# Tuning a nanobody against a DUF2787 family protein

The target is a DUF2787 family protein from Photobacterium damselae, possibly a single domain of it.

Target sequence: MFFNADRMLLPVSKVLLNKLYELALQHGLNKDTKAIIIRFVDSQYDIDKDGTQPIEIKMVEIYGLWRFVYMEEFSYQEELYFELHKETEFDFRRNRASFLLMDYMVLSDEVVQDFYPKWEATLLNRLKEGAYDQISVTLK

Starting nanobody: EVQLVESGGGLVQAGGSLRLSCAASGSISSWFLTGWYRQAPGKQRVVVASITSSGNIYYSNSVKGRFTISRDNAKNTVYLQMNSLKPEDTAVYYCWLLDQDLGRYWGQGTQVTVSS

Modelled complex:
């Protein structure tokens, strides 16, 4: 599983890349797979309870090289809708990010570049501690 | 624990200036990002400015060129200099802080009212 270096617009660690590959293999990644969607869910996270906010990561393969499409983290907001909303979004296809209620910034923005490693470290720590009890992989 | 206290709000005429301060009590040696958001009556919260521990700064498009965020590490204080104020800037302004583990801290807010 080789990533397109020119489409790696954020400093994604090798640790995260290896973990995503491991999860995809465990769920049947093969040479015909063109898209991977991984959802990290804590079954205790809901409107009424504390828990770990869900994350979704999508990757696609184009001519033998993989790229990220997005990485998103969701939360319940104290809003009228009682629905999951994107709290953090890294959109590699549109080259933009938003987090903490900020306007969209290009991925090369220094604030985005400062934030991404902290966000990724949080995900990696959650995986190490087993915070997500429901990890699903969709292969297309 | 970190407690954040805002000050410097008030009533000002359009075109005027205000300087908000946010003082942190307790230890903030592990902070990562701090800044300001505002909420007007009946409106959603909007982040207006933030600064990372590396010194990188975000401004919302609505305040860019008029507001300046800065910090004084010796005083554990972040400032928002608001120039060329407009009635649309009327809101409660809250400071906020993320620590290095992305733990969140919020102030109680300070009212800014810009009259025409």
């Amino acid at each position: 599983m080789f990533f397109n270096a020119d489409r790696m617009l954020l400093p994604v660690s090798k640790v995260l890349l290896n973990k995503l590959y491991e999860l995809a293999l465990q769920h049947g990644l093969n040479k015909d797979t063109k898209a991977i969607i991984i959802r990290f869910v804590d079954s205790q996270y809901d409107i009424d309870k504390d828990g770990t906010q869900p994350i979704e990561i999508k990757m696609v393969e184009i001519y033998g090289l993989w790229r990220f499409v997005y990485m998103e983290e969701f939360s319940y907001q104290e809003e009228l809708y009682f629905e999951l909303h994107k709290e953090t979004e890294f959109d590699f296809r549109r080259n933009r990010a938003s987090f903490l209620l900020m306007d969209y910034m290009v991925l090369s923005d220094e604030v985005v570049q400062d934030f991404y490693p902290k966000w990724e470290a949080t995900l990696l720590n959650r995986l190490k501690e087993g915070a997500y009890d429901q990890i699903s992989v969709t292969l297309k | 624990e970190v407690q954040l206290v805002e000050s410097g709000g008030g009533l000002v005429q359009a075109g005027g200036s205000l300087r908000l301060s946010c003082a942190a009590s307790g230890s903030i040696s592990s902070w990562f990002l701090t800044g300001w958001y505002r909420q007007a009556p009946g409106k959603q919260r909007v982040v207006v400015a933030s600064i990372t521990s590396s010194g990188n700064i975000y401004y919302s498009n609505s305040v860019k060129g008029r507001f300046t965020i800065s910090r004084d590490n010796a005083k554990n204080t972040v400032y928002l200099q608001m120039n060329s104020l407009k009635p649309e800037d009327t809101a409660v302004y809250y400071c906020w802080l993320l620590d290095q583990d992305l733990g969140r801290y919020w102030g109680q807010g300070t009212q800014v009212t810009v009259s025409s």

The site combines a helical face (Glu110, Val111, Asp114, Phe115, Lys118, Trp119, Thr122), a largely hydrophobic loop (Leu100, Leu101, Met102, Asp103, Met105) and Glu87 on a strand. Numbering is sequential along each chain, rather than by an antibody scheme.

All structures and outcomes here are computer predictions, with no binding measured. Each variant makes several swaps in the nanobody and is compared with the working design, the best so far.

## 1. L33M+T34M+N56H

L33M+T34M+N56H is predicted to bind more tightly than the start. In CDR1, Met33 keeps leucine's contact with the target's Met102 and also reaches Leu100, while position 34 stays off the interface. In CDR2, His56 retains asparagine's hydrogen bond to the target's Asp114 and adds one to Glu110. Either gain could contribute. All three swaps enter the working design.

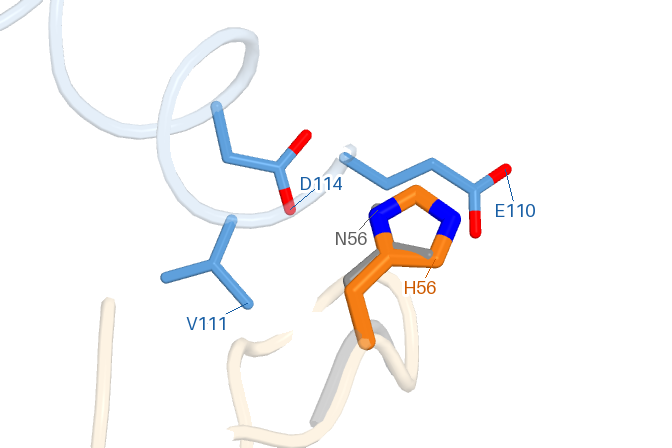
N56H near Glu110, Val111 and Asp114, with the old side chain gray, the new one orange and target residues blue. In every panel, a dashed line is a polar contact in that particular model; the discussion ignores those that don't recur across predictions.

## 2. S54R+D101T+R104D

S54R+D101T+R104D ranks about level. Arg54 turns serine's faint contact with the target's Asp114 into a salt bridge, but Asp104 gives up arginine's salt bridge to Glu87. Thr101 loses a marginal touch on the target's Thr122. Gains and losses may cancel, and the working design stands.

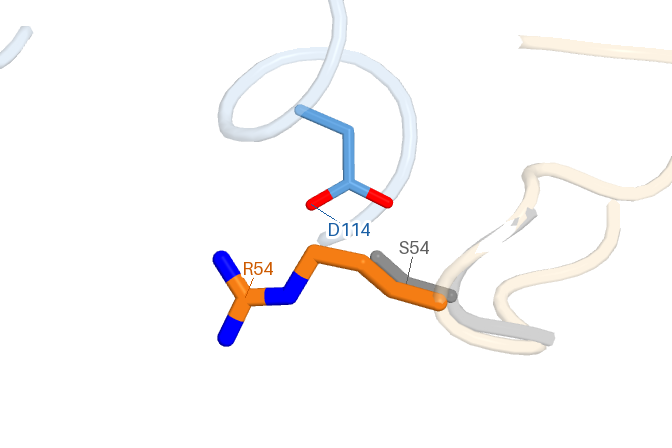
S54R beside the target's Asp114.

## 3. F32P+Y58W+L98F

With F32P+Y58W+L98F, predicted binding is far weaker. Pro32 loses phenylalanine's contacts with the target's Asp114, Phe115 and Lys118. Trp58 still lies against the target's Met102 and Met105 but lacks tyrosine's hydrogen bonds to Asp103. Phe98 newly reaches the target's Phe115, apparently too little compensation.

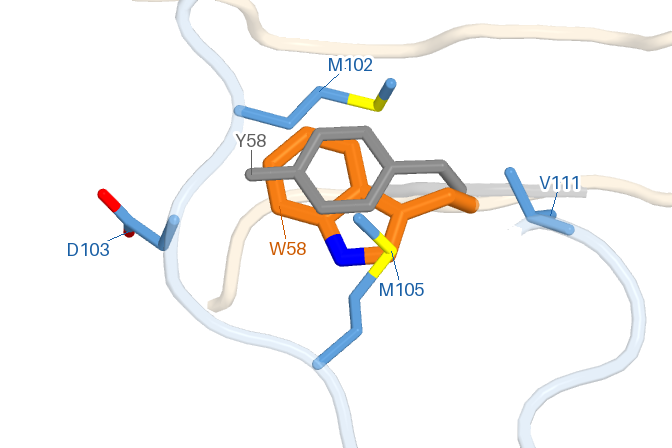
Y58W with the target's Met102, Asp103, Met105 and Val111.

## 4. F32W+S50Q+L102V

F32W+S50Q+L102V ranks far lower. No reliable complex emerges, so explanations are tentative. Tryptophan may be too bulky at position 32, and glutamine may crowd the spot where Ser50 grazes the target's Met102. Valine shortens CDR3's Leu102, which rests against the target's Phe115, Lys118 and Thr122.

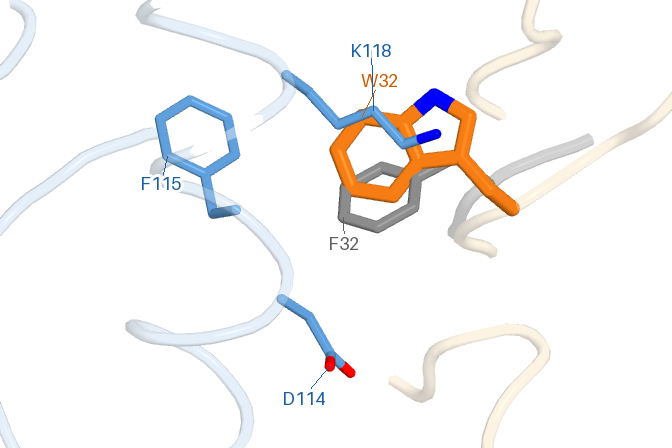
F32W overlaid on the earlier pose, near the target's Asp114, Phe115 and Lys118.

## 5. F32A+T52I+Y58G+R104E

F32A+T52I+Y58G+R104E is predicted to bind much worse, and it docks differently. Ala32 and Gly58 only brush the target where aromatic rings once lay. Ile52 trades threonine's hydrogen bond to the target's Asp114 for hydrophobic contact with Met102 and Val111, and Glu104 cannot pair with Glu87.

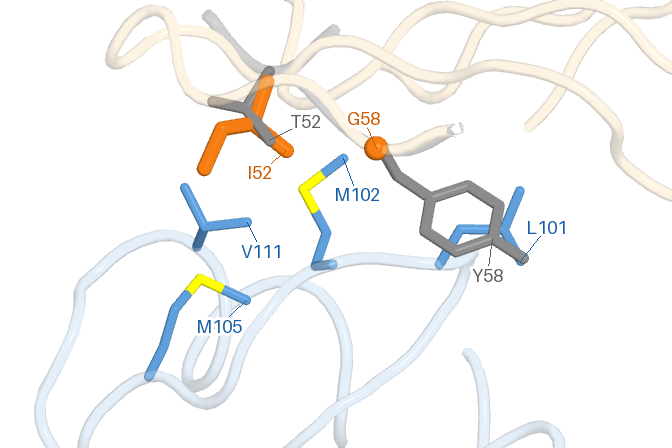
Y58G and T52I near the target's Leu101, Met102, Met105 and Val111, with the old binder overlaid on the new pose.

## 6. T52I+S54L+Y58M+R104F

T52I+S54L+Y58M+R104F is expected to reduce affinity sharply. Its placement is uncertain, but every swap replaces a side chain capable of hydrogen bonding with a hydrophobic one. That probably suits the target's acidic Asp114, Asp103 and Glu87 poorly.

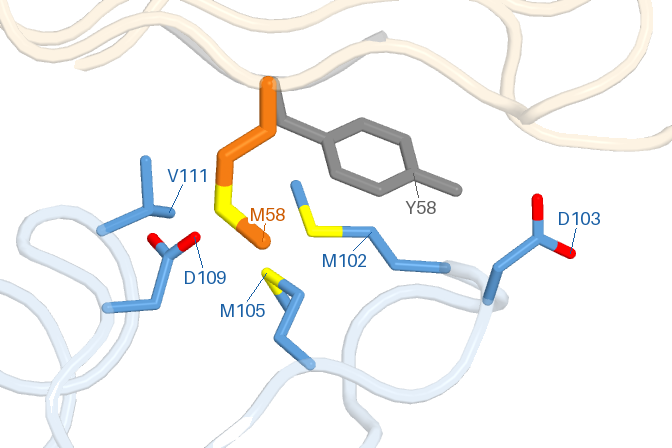
Y58M overlaid on the earlier pose, near the target's Met102, Asp103, Met105 and Val111.

## 7. F32Y+Y58M+L102S

F32Y+Y58M+L102S is predicted to bind far more weakly, with no dependable pose to inspect. Tyr32 adds a hydroxyl to a ring that sat against the target's Phe115, Met58 lacks tyrosine's ring and hydroxyl, and Ser102 offers the helix little hydrophobic surface. Any of these could matter.

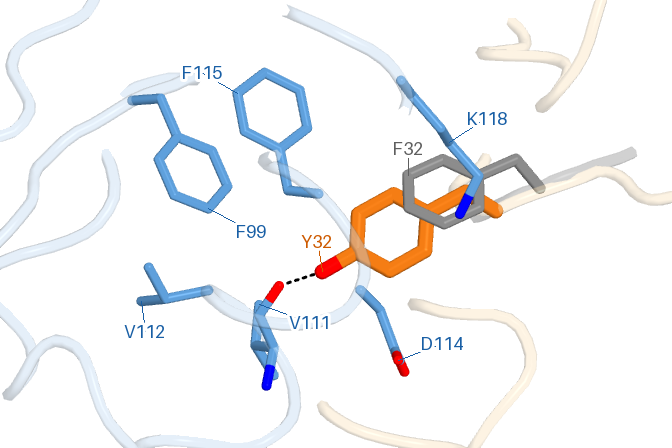
F32Y among target residues including Asp114, Phe115 and Lys118.

## 8. S50E+S54G+Y58F

Predicted binding is much weaker for S50E+S54G+Y58F, and the model cannot settle on a pose. Phe58 keeps the ring but drops the hydroxyl suited to bonding with the target's Asp103. Glu50 may place a charge against the target's hydrophobic Met102, while Gly54 removes only a marginal contact.

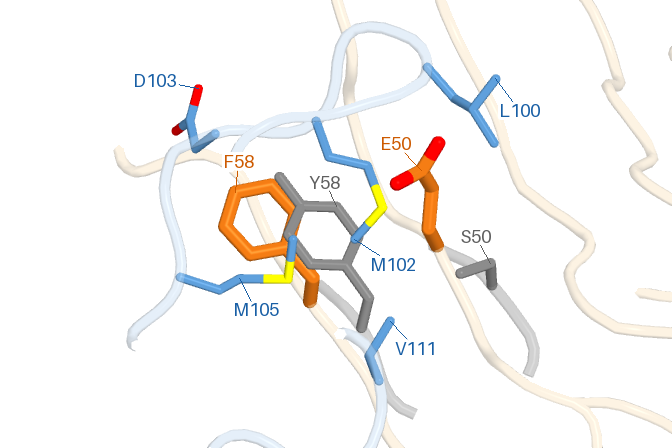
Y58F and S50E near the target's Leu100, Met102, Asp103 and Met105.

## 9. F32S+M33F+T52N

F32S+M33F+T52N ranks much lower and shifts the binding pose. Phe33 spreads beyond methionine's contacts to the target's Phe99 and Asp103, and Asn52 hydrogen-bonds to Asp103 instead of Asp114. Ser32 lets go of the helix, suggesting that extra loop contact cannot replace that hold.

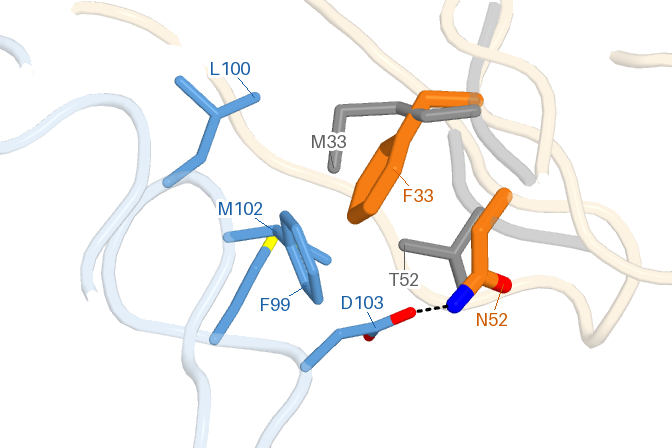
M33F and T52N near the target's Phe99, Leu100, Met102 and Asp103, with the old binder overlaid on the new pose.

## 10. I57L+L98I+R104K

I57L+L98I+R104K leaves predicted binding essentially unchanged. Each swap preserves both chemistry and contact: Leu57 still skims the target's Val111, Ile98 meets Leu100, and Lys104 keeps the salt bridge to Glu87. None is carried forward.

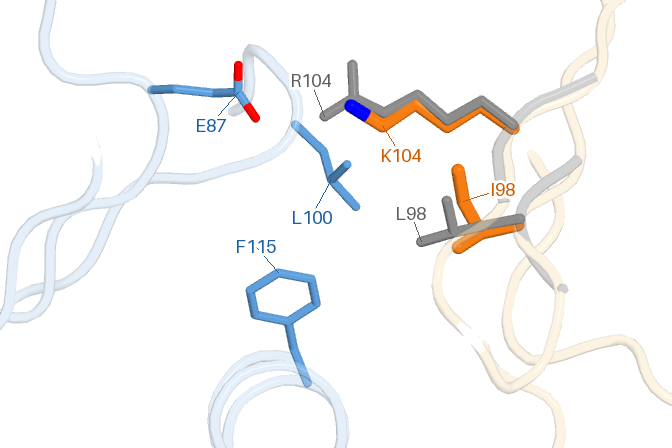
R104K and L98I with the target's Glu87, Leu100 and Phe115.

## 11. F32L+H56S+D101E+L102F

F32L+H56S+D101E+L102F is predicted to bind far worse. Ser56 preserves the hydrogen bonds to the target's Glu110 and Asp114, so the trouble likely lies elsewhere. Leu32 retains only the target's Lys118, while Glu101 and Phe102 make no lasting contact. Neither position 32 nor 102 of the binder now covers the target's Phe115.

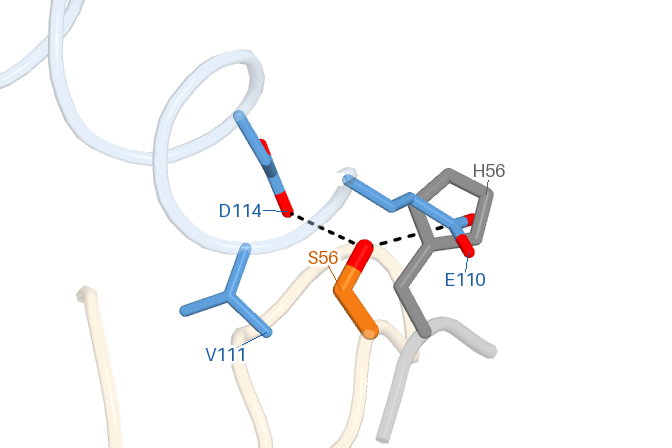
H56S beside the target's Glu110, Val111 and Asp114.

## 12. S50G+L98V+L102H+R104L

S50G+L98V+L102H+R104L is expected to reduce affinity. Val98 still meets the target's Leu100, and Gly50 sheds only a faint contact. The likelier costs are His102, which leaves the helical patch that leucine occupied, and Leu104, which forfeits the salt bridge to the target's Glu87.

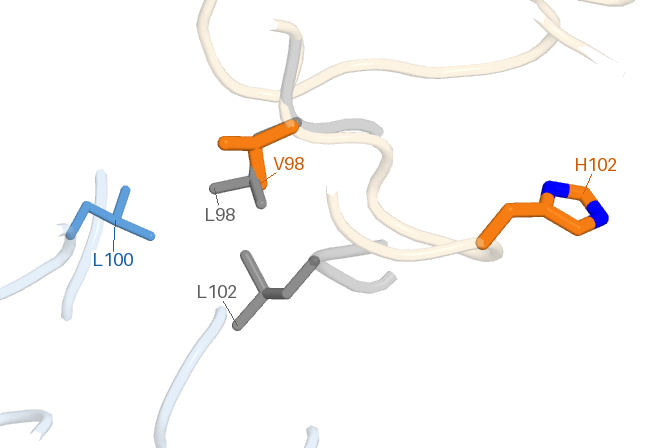
L102H and L98V with the target's Leu100, the old binder overlaid on the new pose.

## 13. L98D+D101F+L102I

L98D+D101F+L102I ranks far lower and yields no trustworthy complex. Asp98 would put a charge against the target's Leu100, a plausible penalty. Phe101 adds bulk at the interface edge, and Ile102 branches closer to the backbone than leucine, which may alter its fit on the helix.

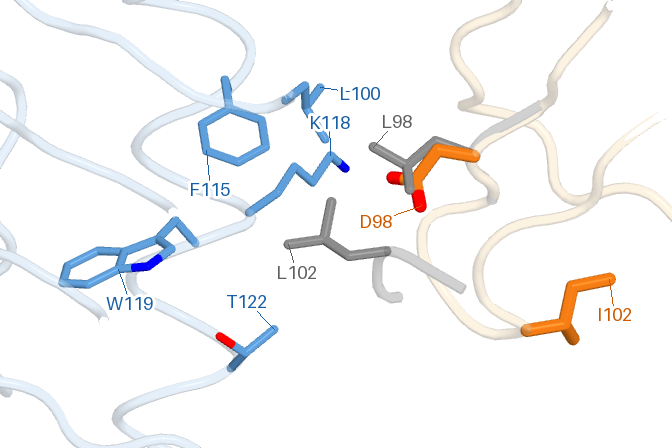
L102I and L98D overlaid on the earlier pose, near the target's Leu100, Phe115, Lys118, Trp119 and Thr122.

## 14. F32Y+L98F+D101S+L102K

For F32Y+L98F+D101S+L102K, predicted binding is far weaker. Tyr32 keeps the target's Phe115 and Lys118 but loses Asp114, and Phe98 adds contact with Phe115. Ser101 and Lys102 stay clear of the target, the lysine perhaps repelled by Lys118. Hydrogen bonds from the binder's His56 to Asp114 and Gln100 to Lys118 also disappear.

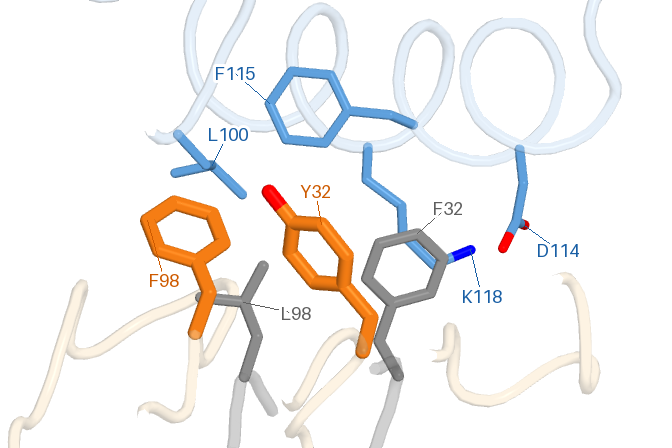
F32Y and L98F with the target's Leu100, Asp114, Phe115 and Lys118.

## 15. S53D+S54R+D101T+G103N

S53D+S54R+D101T+G103N is predicted to bind more tightly. Arg54 lies against the target's Asp114, which serine only grazed, though no salt bridge appears here. Thr101 lightly touches the target's Thr122, as aspartate did. The binder's positions 53 and 103 remain off the interface, so contacts do not reveal their role.

Unlike variant 2, this one keeps Arg104, which may let a benefit from Arg54 show. All four swaps join the working design.

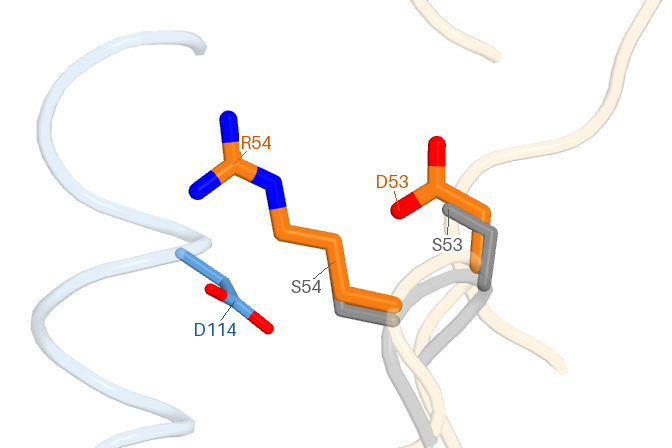
S54R and S53D near the target's Asp114.

## 16. F32H+T52K+I57L+W96Y

F32H+T52K+I57L+W96Y is predicted to bind much worse than the updated working design, and its pose is unresolved. His32 makes the ring beside the target's Phe115 more polar, Lys52 may be too long for threonine's place at Asp114, and Tyr96 offers less surface to Leu100 and Met102. Leu57 was tolerated in variant 10, making it a less likely cause.

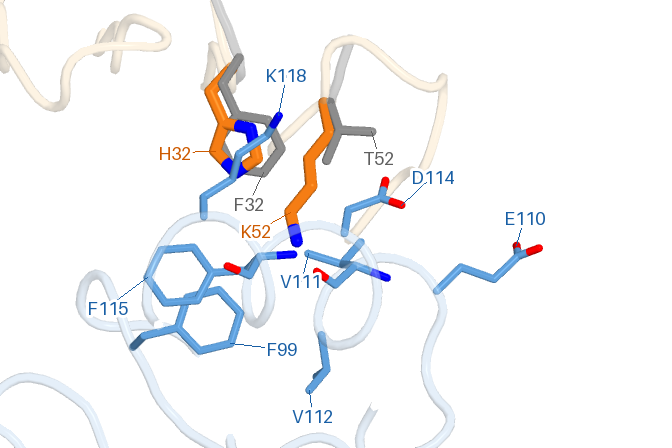
F32H and T52K overlaid on the earlier pose, near target residues including Val111, Asp114, Phe115 and Lys118.

## What this target wants

The best design is variant 15, carrying L33M+T34M+S53D+S54R+N56H+D101T+G103N. It ranks far higher than the start, with a confidently predicted interface.

Final nanobody: EVQLVESGGGLVQAGGSLRLSCAASGSISSWFMMGWYRQAPGKQRVVVASITDRGHIYYSNSVKGRFTISRDNAKNTVYLQMNSLKPEDTAVYYCWLLDQTLNRYWGQGTQVTVSS

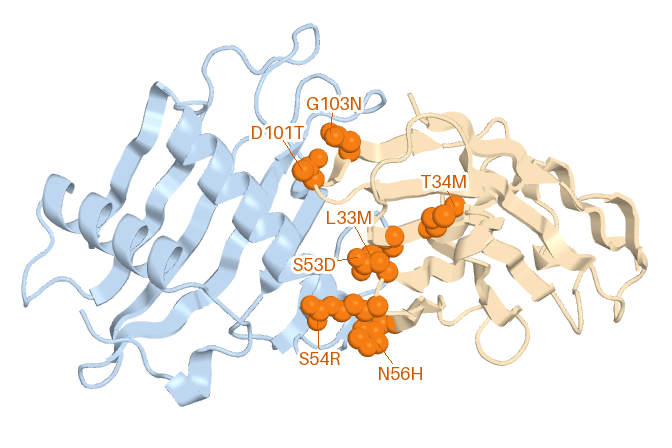
The final complex, with the target pale blue, the binder pale orange and side chains changed from the start shown as orange spheres.

Because swaps always came in groups, each position's role is an inference. The predictions favor keeping the binder's Phe32 and Leu102 against the helix around the target's Phe115 and Lys118. They also favor Tyr58, whose ring covers the target's Met102 and Met105 while its hydroxyl can bond to Asp103, and a small, polar Thr52 at Asp114. Every variant altering any of these four binder residues ranks lower, even with similar replacements.

The target's Leu100 and Met102 suit hydrophobic partners: Met33, Trp96, and leucine or isoleucine at binder position 98. Its acidic groups suit donors and positive charges, with His56 at Glu110 and Asp114, Arg54 beside Asp114, and arginine or lysine at position 104 facing Glu87.

The predictions argue against placing charges on the hydrophobic part of the loop or stripping polar partners from the acids. They favor adding contacts around the existing core while leaving its side chains intact.